# Fitting an antibody to the HrpB C-terminal domain

The surface this antibody covered runs from a set of strands, across an exposed loop, to the side of a helix, mixing hydrophobic patches with charges of both signs. It belongs to a bacterial protein containing the C-terminal domain of the ATP-dependent RNA helicase HrpB.

Target sequence: MCEVLWGMLSYGQQQEVRSIAPSHITVPAGSEIRLEYRLGTEAPVLRVRLQECFGLADTPAVDRGRRPVLMELLSPGFKPVQLTSDLRSFWSGTYFEVRKELRRRYPKHSWPENPLEAEAVRGVQKRR

Starting antibody Fv: VH: QVQLVQSGAEVKKPGSSVKVSCKASGYTSILDIINWVRQAPGQGLEWMGWIIPGNGSPYYNPKFKGRVTITADKSTSTAYMELSSLRSEDTAVYYCARGDLEYSMDYWGQGTTVTVSS VL: DIVMTQSPDSLAVSLGERATINCRSSQSLVGSDGNNLLEWYQQKPGQPPKLLIYKASTRASGVPDRFSGSGSGTDFTLTISSLQAEDVAVYYCFHDISRTPTFGGGTKVEIK

Here is the predicted structure of the unmutated complex.
């Protein structure tokens, strides 16, 4: 049923639906992360590892950029590190305290001093 | 060593509120997570919500929709859970439990018995 | 929401014998890194719960070797290879893979 209804839309109509309520967001590391939508006025949730978001300056948004998602930023072990809708504020403040702990616990991972200019990765730091 | 100490037992009337405290001592981290879990007499464990006291907003189990408020005071290393509009079925032992980057809940408070009766 | 179903509800086992507890989830508990994000907790009478197993099969510090976890995806098992008197407790599985972490209903283990 859903596939039939989707197929009845023009390409332009399909793109309009995706701009309002995307099923996934692609993060700088290249992962396509499924959004967890909720009923009512609650923002959808994006659960993603912190290191996959280096280079992402602002919180992704749905509804044509009008509705920031709620980000649940995770450790390499998929445990919550931060819950926020204001990623820019996180990078400029709390990230540095979080970085101290993550460097100690995950010394083989990259935790850059400038996360906005760093390469996002899915795994441990590799020698170049 | 991490230790979680909760406030004492409470007896409450239906319709009122209760606020349970959970003080962490020993080594703690900005990344620690405080969970709240309850257990009615003779029943299983029920997750209520969590907070990252160092850097985050709380998140709640939808079952408690609007009745639970979880807060934290970083300066005193204390988390709080407040449950409003109490009913008799809210009679339970309320636990706080600390998690970290490896575990969801590796240290538990002693529990706080809340009894709701007229 | 992910529903966690434990079986049996209760179980009586002779001292030194094997106890097997099952946990089934309504959705996969495999994280994007391939880990099974399933934990087991033990609650002895009158005590708070205690973590036994995390990531489905890794014992927490200080947990005796007779406890082991296995399974993947949606089907998980906690095994006590040789039941001791101090193992009388209720055992709970738990997941945190979604925004609403959930306990299973519990399995009471008793001495036969």
């Amino acid at each position: 049923m859903c596939e039939v209804l989707w197929g009845m839309l023009s390409y332009g109509q399909q793109q309009e639906v995706r701009s309002i309520a995307p099923s996934h967001i692609t993060v700088p590391a290249g992962s396509e992360i499924r959004l967890e939508y909720r009923l009512g006025t609650e923002a959808p949730v994006l659960r993603v590892r912190l290191q996959e978001c280096f280079g992402l300056a602002d919180t992704p948004a749905v509804d044509r950029g009008r509705r920031p998602v709620l980000m649940e930023l995770l450790s390499p072990g998929f445990k919550p590190v931060q819950l926020t809708s204001d990623l820019r504020s996180f990078w400029s403040g709390t990230y540095f305290e979080v970085r101290k702990e993550l460097r100690r616990r995950y010394p083989k991972h990259s935790w850059p001093e400038n996360p906005l200019e760093a390469e996002a990765v899915r795994g441990v730091q590799k020698r170049r | 060593q991490v230790q979680l100490v909760q406030s004492g037992a409470e007896v409450k009337k239906p319709g009122s509120s209760v606020k349970v405290s959970c003080k962490a001592s020993g080594y703690t981290s900005i990344l620690d997570i405080i969970n709240w879990v309850r257990q009615a007499p003779g029943q299983g464990l029920e997750w209520m919500g969590w907070i990252i006291p160092g850097n985050g907003s709380p998140y709640y189990n939808p079952k408690f929709k609007g009745r639970v408020t979880i807060t934290a005071d970083k300066s005193t290393s204390t988390a709080y859970m407040e449950l409003s509009s109490l009913r008799s079925e809210d009679t339970a032992v309320y636990y706080c439990a600390r998690g970290d980057l490896e575990y969801s809940m590796d240290y538990w408070g002693q529990g706080t018995t809340v009894t709701v009766s007229s | 929401d992910i529903v966690m179903t434990q079986s049996p509800d209760s179980l009586a086992v002779s001292l030194g014998e094997r106890a097997t507890i099952n946990c089934r989830s309504s959705q996969s508990l495999v994280g994007s890194d391939g880990n099974n994000l399933l934990e087991w907790y033990q609650q002895k009478p009158g005590q708070p719960p205690k973590l036994l197993i995390y990531k489905a099969s890794t014992r927490a510090s200080g947990v005796p070797d007779r406890f082991s976890g296995s399974g993947s995806g949606t089907d998980f098992t906690l095994t006590i290879s040789s039941l001791q008197a101090e193992d009388v407790a209720v055992y709970y599985c738990f997941h945190d893979i979604s925004r609403t972490p959930t306990f299973g209903g519990g399995t009471k283990v008793e001495i036969k």

Both the structures and the effect of each swap were inferred by computation rather than measured. Each round started from the template, the best design so far. Antibody residues are marked VH or VL, and all others are the target's. Numbering is sequential along each chain.

## Round 1: VH D106N and VL S98T

VH D106N with VL S98T was predicted to render the antibody neither more nor less potent at binding. VH position 106, in CDR-H3, made no lasting contact either way, while VL position 98, in CDR-L3, only grazed target Arg47. VH Leu101 gained a backbone hydrogen bond to Ser75, but the starting design remained the template.

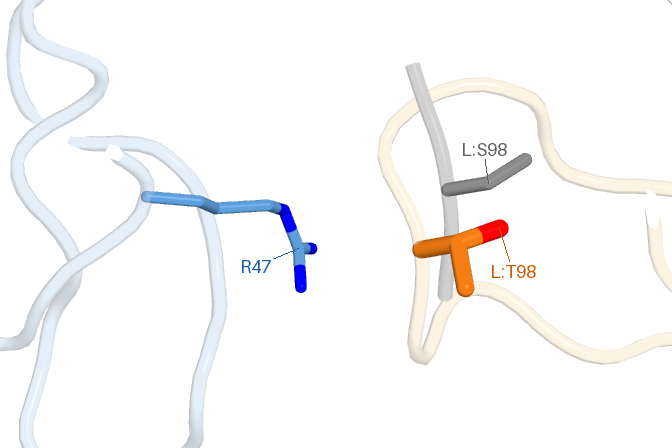
VL S98T beside target Arg47, with the old side chain gray, the new one orange and the target blue. Only one of the repeated predictions is pictured each time, with dashes for its possible hydrogen bonds; the text counts only contacts that most of the models share.

## Round 2: VL L37D

In the model, VL L37D seemed to leave complex formation unaffected. This CDR-L1 residue traded packing against target Phe78 for a salt bridge to Lys79, which lost its bonds to VH Ser104 and VL Glu39. Gains and losses may have cancelled, and the swap was dropped.

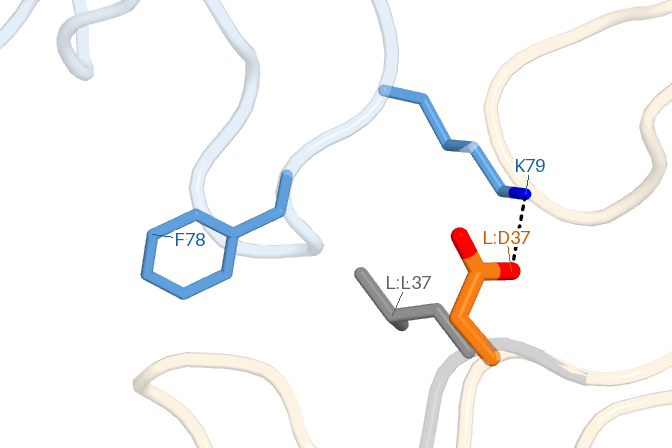
VL L37D with target Phe78 and Lys79.

## Round 3: VL S98A and R99Q

With VL S98A and R99Q, affinity was estimated to be close to the template's. VL Arg99 had rested against target Glu36, near the similarly positive Arg38. Glutamine removed that charge, adding a backbone hydrogen bond to Glu36 and packing against Val45, while VL Ala98 stayed peripheral. These attractive contacts brought no clear benefit, and neither swap was kept.

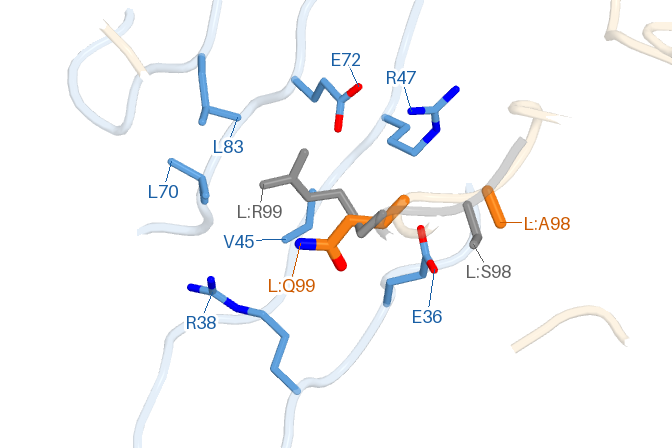
VL R99Q and S98A near target Glu36, Arg38, Val45 and Arg47.

## Round 4: VL S98T and R99S

VL S98T with R99S made the predicted interaction far stronger. VL Ser99 hydrogen-bonded to target Glu36 through both backbone and side chain, while VL Thr98 only skimmed the surface. Elsewhere, VH Tyr59 reached Leu70 and VH Leu101 engaged Ser75, though VH Asn55 stopped packing against Gln82.

Glutamine had also removed the charge near Arg38, so relief of repulsion seemed insufficient alone. Serine's short, hydrogen-bonding side chain may have helped the loop settle. The pair entered the template.

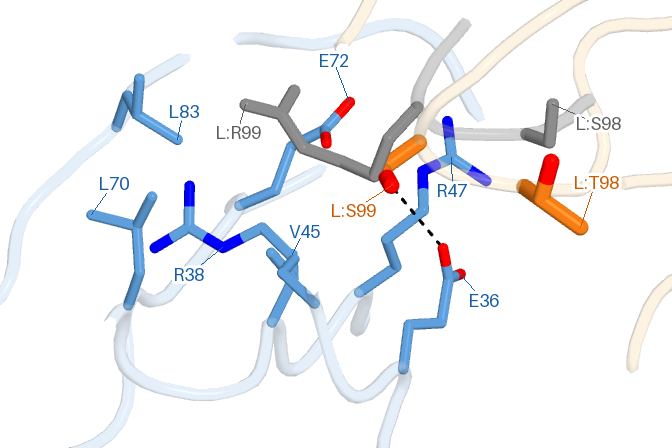
VL R99S and S98T near target Glu36, Arg38, Val45 and Arg47.

## Round 5: VH I30Q, S57D, Y59G and VL S32A

Calculations indicated that VH I30Q, S57D and Y59G with VL S32A strongly disfavored complex formation. In the template, VH Ile30 lay against target Glu97, VH Ser57 against Leu83, and VH Tyr59 across Arg38, Val45, Leu70 and Leu83. VL Ser32 hardly participated.

The variant could not be placed reliably, so its contacts were unknown. Lost packing was a plausible cause, but no single swap could be blamed. All were discarded.

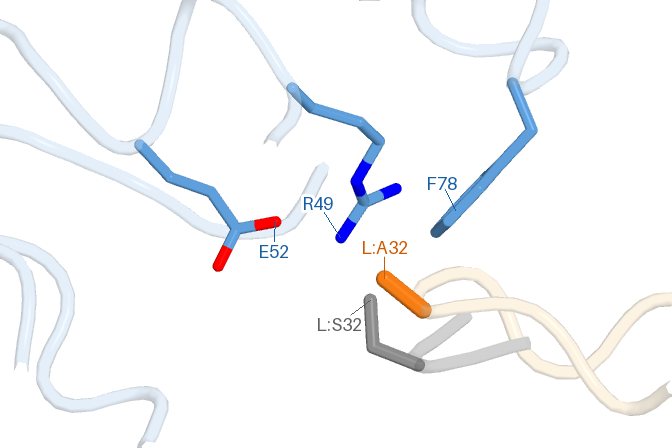
VL S32A, overlaid on the earlier design's pose, near target Arg49, Glu52 and Phe78.

## Round 6: VH D100S

Introducing VH D100S was expected to leave binding intact. The CDR-H3 aspartate had formed a salt bridge with target Arg105, whereas serine merely brushed Arg105 and Lys79. That bridge apparently added little, as often happens when water competes for charges. The template stood.

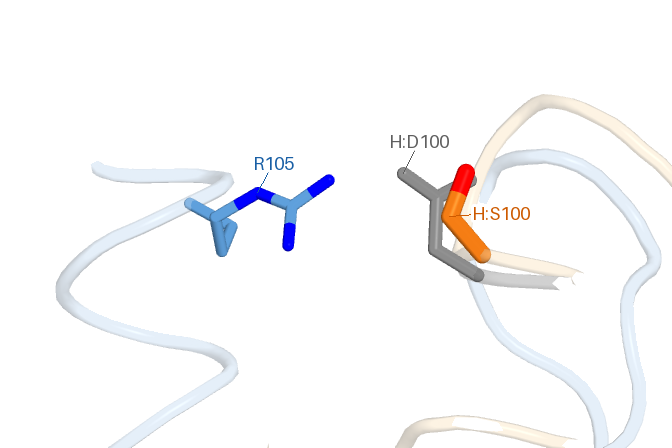
VH D100S beside target Arg105.

## Round 7: VH Y103I

VH Y103I was predicted to render the antibody more potent at binding. Both side chains only grazed target Lys79, so direct contacts did not explain the gain. Elsewhere, VH Asn55 acquired a hydrogen bond to the Val81 backbone, while VH Ile52 lost its packing with Gln82 and VL Glu39 its bridge to Lys79. Isoleucine may have altered how CDR-H3 sat, and it was carried forward.

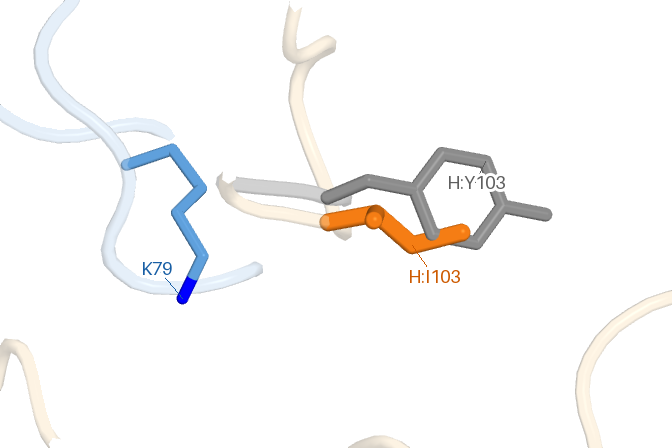
VH Y103I beside target Lys79.

## Round 8: VH P58T and VL D96T

VH P58T with VL D96T seemed to leave modelled complex formation unchanged. VL Thr96 kept the backbone hydrogen bond to target Arg47 but gave up aspartate's salt bridge and packing with Lys79. VH position 58 stayed at the fringe of Leu83. New hydrogen bonds, from VH Ser57 to the Leu83 backbone and VL Ser32 to Glu52, may have compensated. Neither swap was adopted.

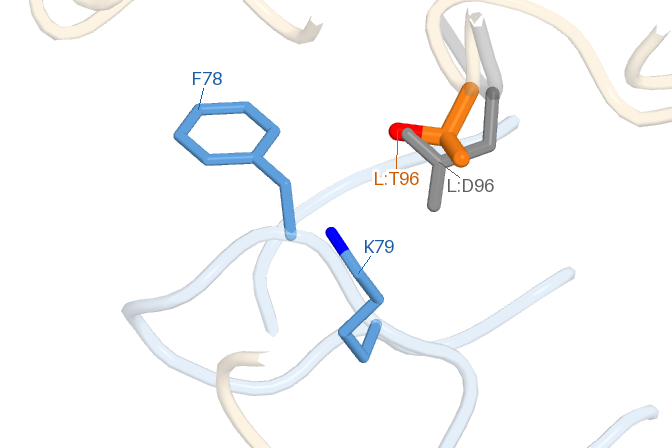
VL D96T with target Phe78 and Lys79.

## Round 9: VH P58Y, Y59S and VL T98R, S99Y

With VH P58Y and Y59S plus VL T98R and S99Y, estimated affinity stayed near the template's. VH Ser59 lost tyrosine's contacts with target Val45, Leu70 and Leu83, and VH Tyr58 scarcely reached Leu83. VL Arg98 leaned on Glu36 but approached positive Arg34.

VL Tyr99 kept the backbone bond to Glu36 and lay against Arg38 and Val45, perhaps replacing some lost packing. Serine was evidently not the only workable residue there. The template was unchanged.

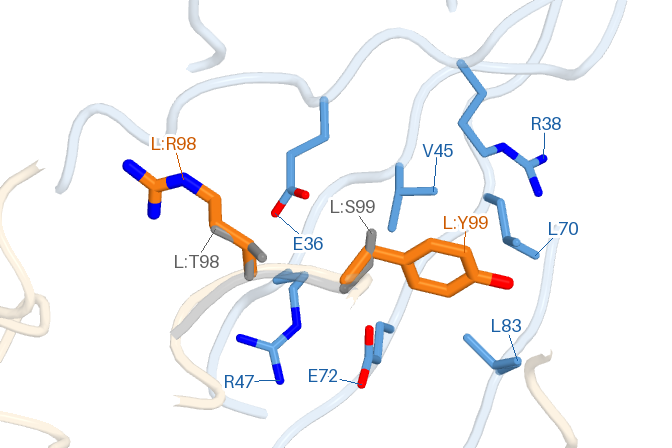
VL S99Y and T98R near target Glu36, Arg38, Val45 and Arg47.

## Round 10: VL T98S

VL T98S made the computed interaction neither stronger nor weaker. The restored serine skimmed target Glu36 and Arg47 as threonine had, and VL Ser99 added packing against Val45. This reversal pointed to VL R99S as the source of round 4's gain. The template kept threonine.

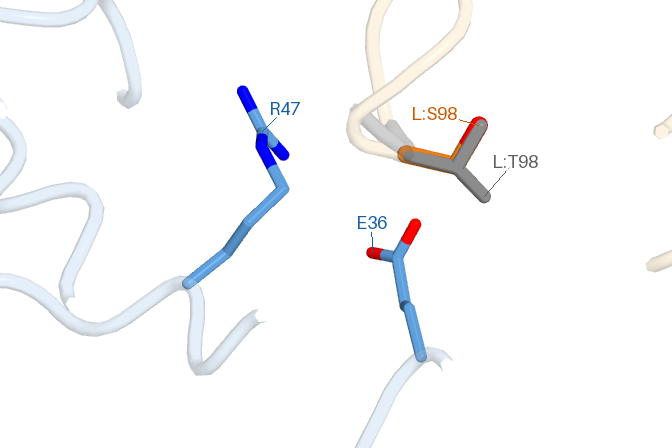
VL T98S with target Glu36 and Arg47.

## Round 11: VH L101R and I103R

By calculation, VH L101R with I103R heavily disfavored complex formation. VH Arg101 preserved leucine's contacts with target Ser75, Arg105 and Tyr106, but placed a positive charge beside Arg105. VH Arg103 lightly touched Lys79, also positive. Repulsion was a likely cause, although the swaps were not tested separately. Both were dropped.

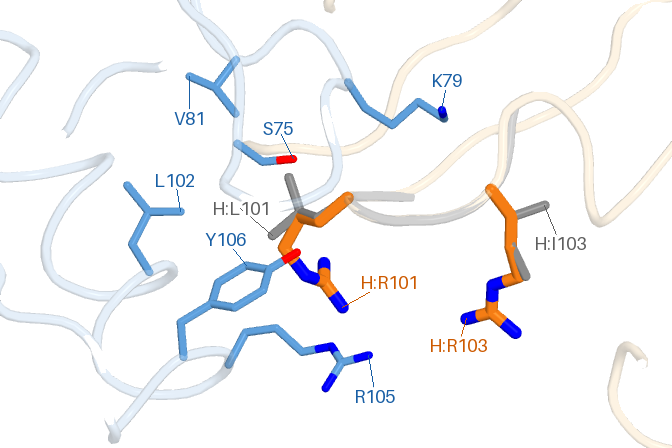
VH L101R and I103R near target Ser75, Lys79, Arg105 and Tyr106.

## Round 12: VH S29L and L101Y

Introducing VH S29L and L101Y was expected to lower binding. In CDR-H1, VH Leu29 lost serine's hydrogen bond to target Glu101. VH Tyr101 made its own bond to that glutamate but stopped packing against Ser75. Either loss, or tyrosine's bulk, could have been responsible, and the template stood.

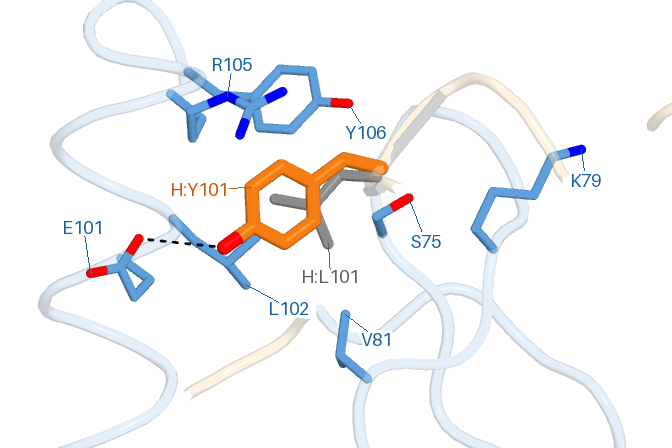
VH L101Y near target Ser75, Glu101, Arg105 and Tyr106.

## Round 13: VH P58T, L101D and VL G31A, N35T

VH P58T and L101D with VL G31A and N35T were predicted to render the antibody a more potent binder. VH Asp101 kept the backbone bonds to target Ser75 and Tyr106, adding a salt bridge to Arg105 and a side-chain hydrogen bond to Tyr106. VL Ala31 settled against Phe78, which glycine had only brushed, while VH Thr58 and VL Thr35 stayed peripheral. Nearby, VL Asp33 gained a bridge to Arg49.

Charge matching and closer packing could both have helped. All four swaps entered the template.

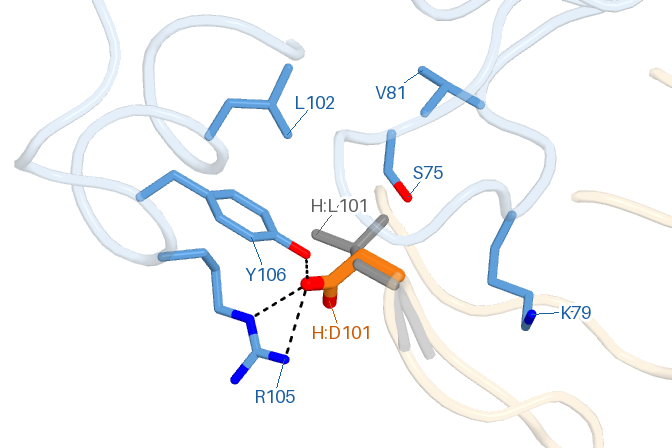
VH L101D near target Ser75, Arg105 and Tyr106.

## Round 14: VH I33L

In the model, VH I33L seemed not to affect complex formation. Both isomers rested against target Pro80, suggesting that this hydrophobic contact tolerated different branching. Isoleucine stayed.

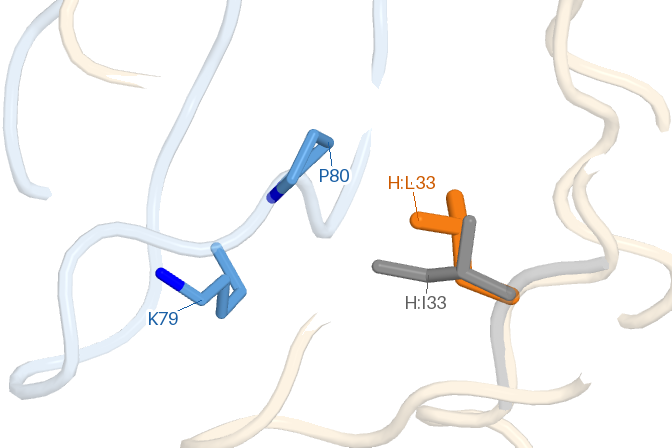
VH I33L with target Lys79 and Pro80.

## Round 15: VH I33T, D101L, I103T and VL D96T

With VH I33T, D101L and I103T plus VL D96T, affinity was estimated to be similar to the template's. VH Thr33 loosened its hold on target Pro80, and VH Thr103 stayed marginal. VH Leu101 packed against Arg105, which lost its bridges to VH positions 100 and 101. VL Thr96 hydrogen-bonded to Lys79, and VL Glu39 took over the salt bridge there.

The swaps were not kept, but they cautioned against crediting round 13 to VH Asp101 alone.

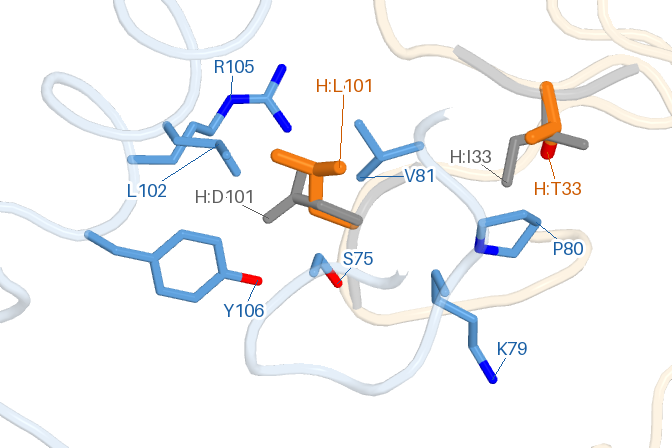
VH D101L and I33T near target Ser75, Pro80, Arg105 and Tyr106.

## What this target wants

The best design came from round 13 and was predicted to bind far better than the start. It carried VH P58T, L101D and Y103I with VL G31A, N35T, S98T and R99S.

Final sequence: VH: QVQLVQSGAEVKKPGSSVKVSCKASGYTSILDIINWVRQAPGQGLEWMGWIIPGNGSTYYNPKFKGRVTITADKSTSTAYMELSSLRSEDTAVYYCARGDDEISMDYWGQGTTVTVSS VL: DIVMTQSPDSLAVSLGERATINCRSSQSLVASDGTNLLEWYQQKPGQPPKLLIYKASTRASGVPDRFSGSGSGTDFTLTISSLQAEDVAVYYCFHDITSTPTFGGGTKVEIK

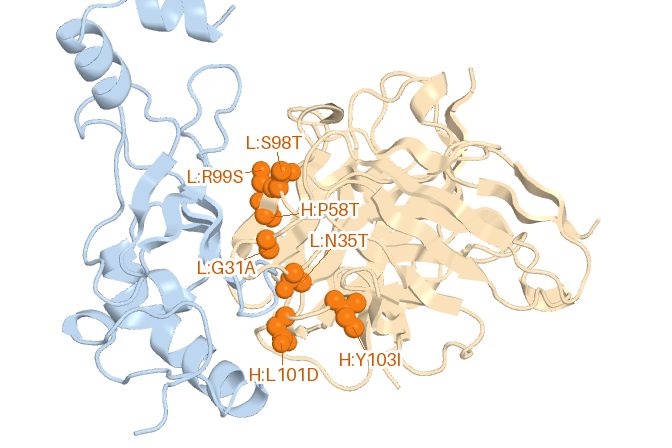
The final complex, with the target pale blue, the antibody pale orange and side chains differing from the start as orange spheres.

The predictions most clearly favored serine over arginine at VL 99, hydrogen-bonded to target Glu36, and isoleucine over tyrosine at VH 103, for reasons the contacts left unclear.

The favored interface put hydrophobic side chains at VH 30 and 31 against the helix, and aliphatic or aromatic ones at VH 33, 50, 52 and 59 over Pro80, Val81, Leu83 and Val45. VL Ala31 and Leu37 covered Phe78. Aspartates at VL 33, VL 96 and VH 100 and 101 met Arg49, Lys79 and Arg105, although several of those bridges appeared replaceable, and leucine also served at VH 101.

The predictions argued against putting arginines at both VH 101 and 103, facing a positive surface. Other combined swaps suggested caution about adding bulk at VH 29 and 101 together, or stripping packing from CDR-H1 and CDR-H2 at once.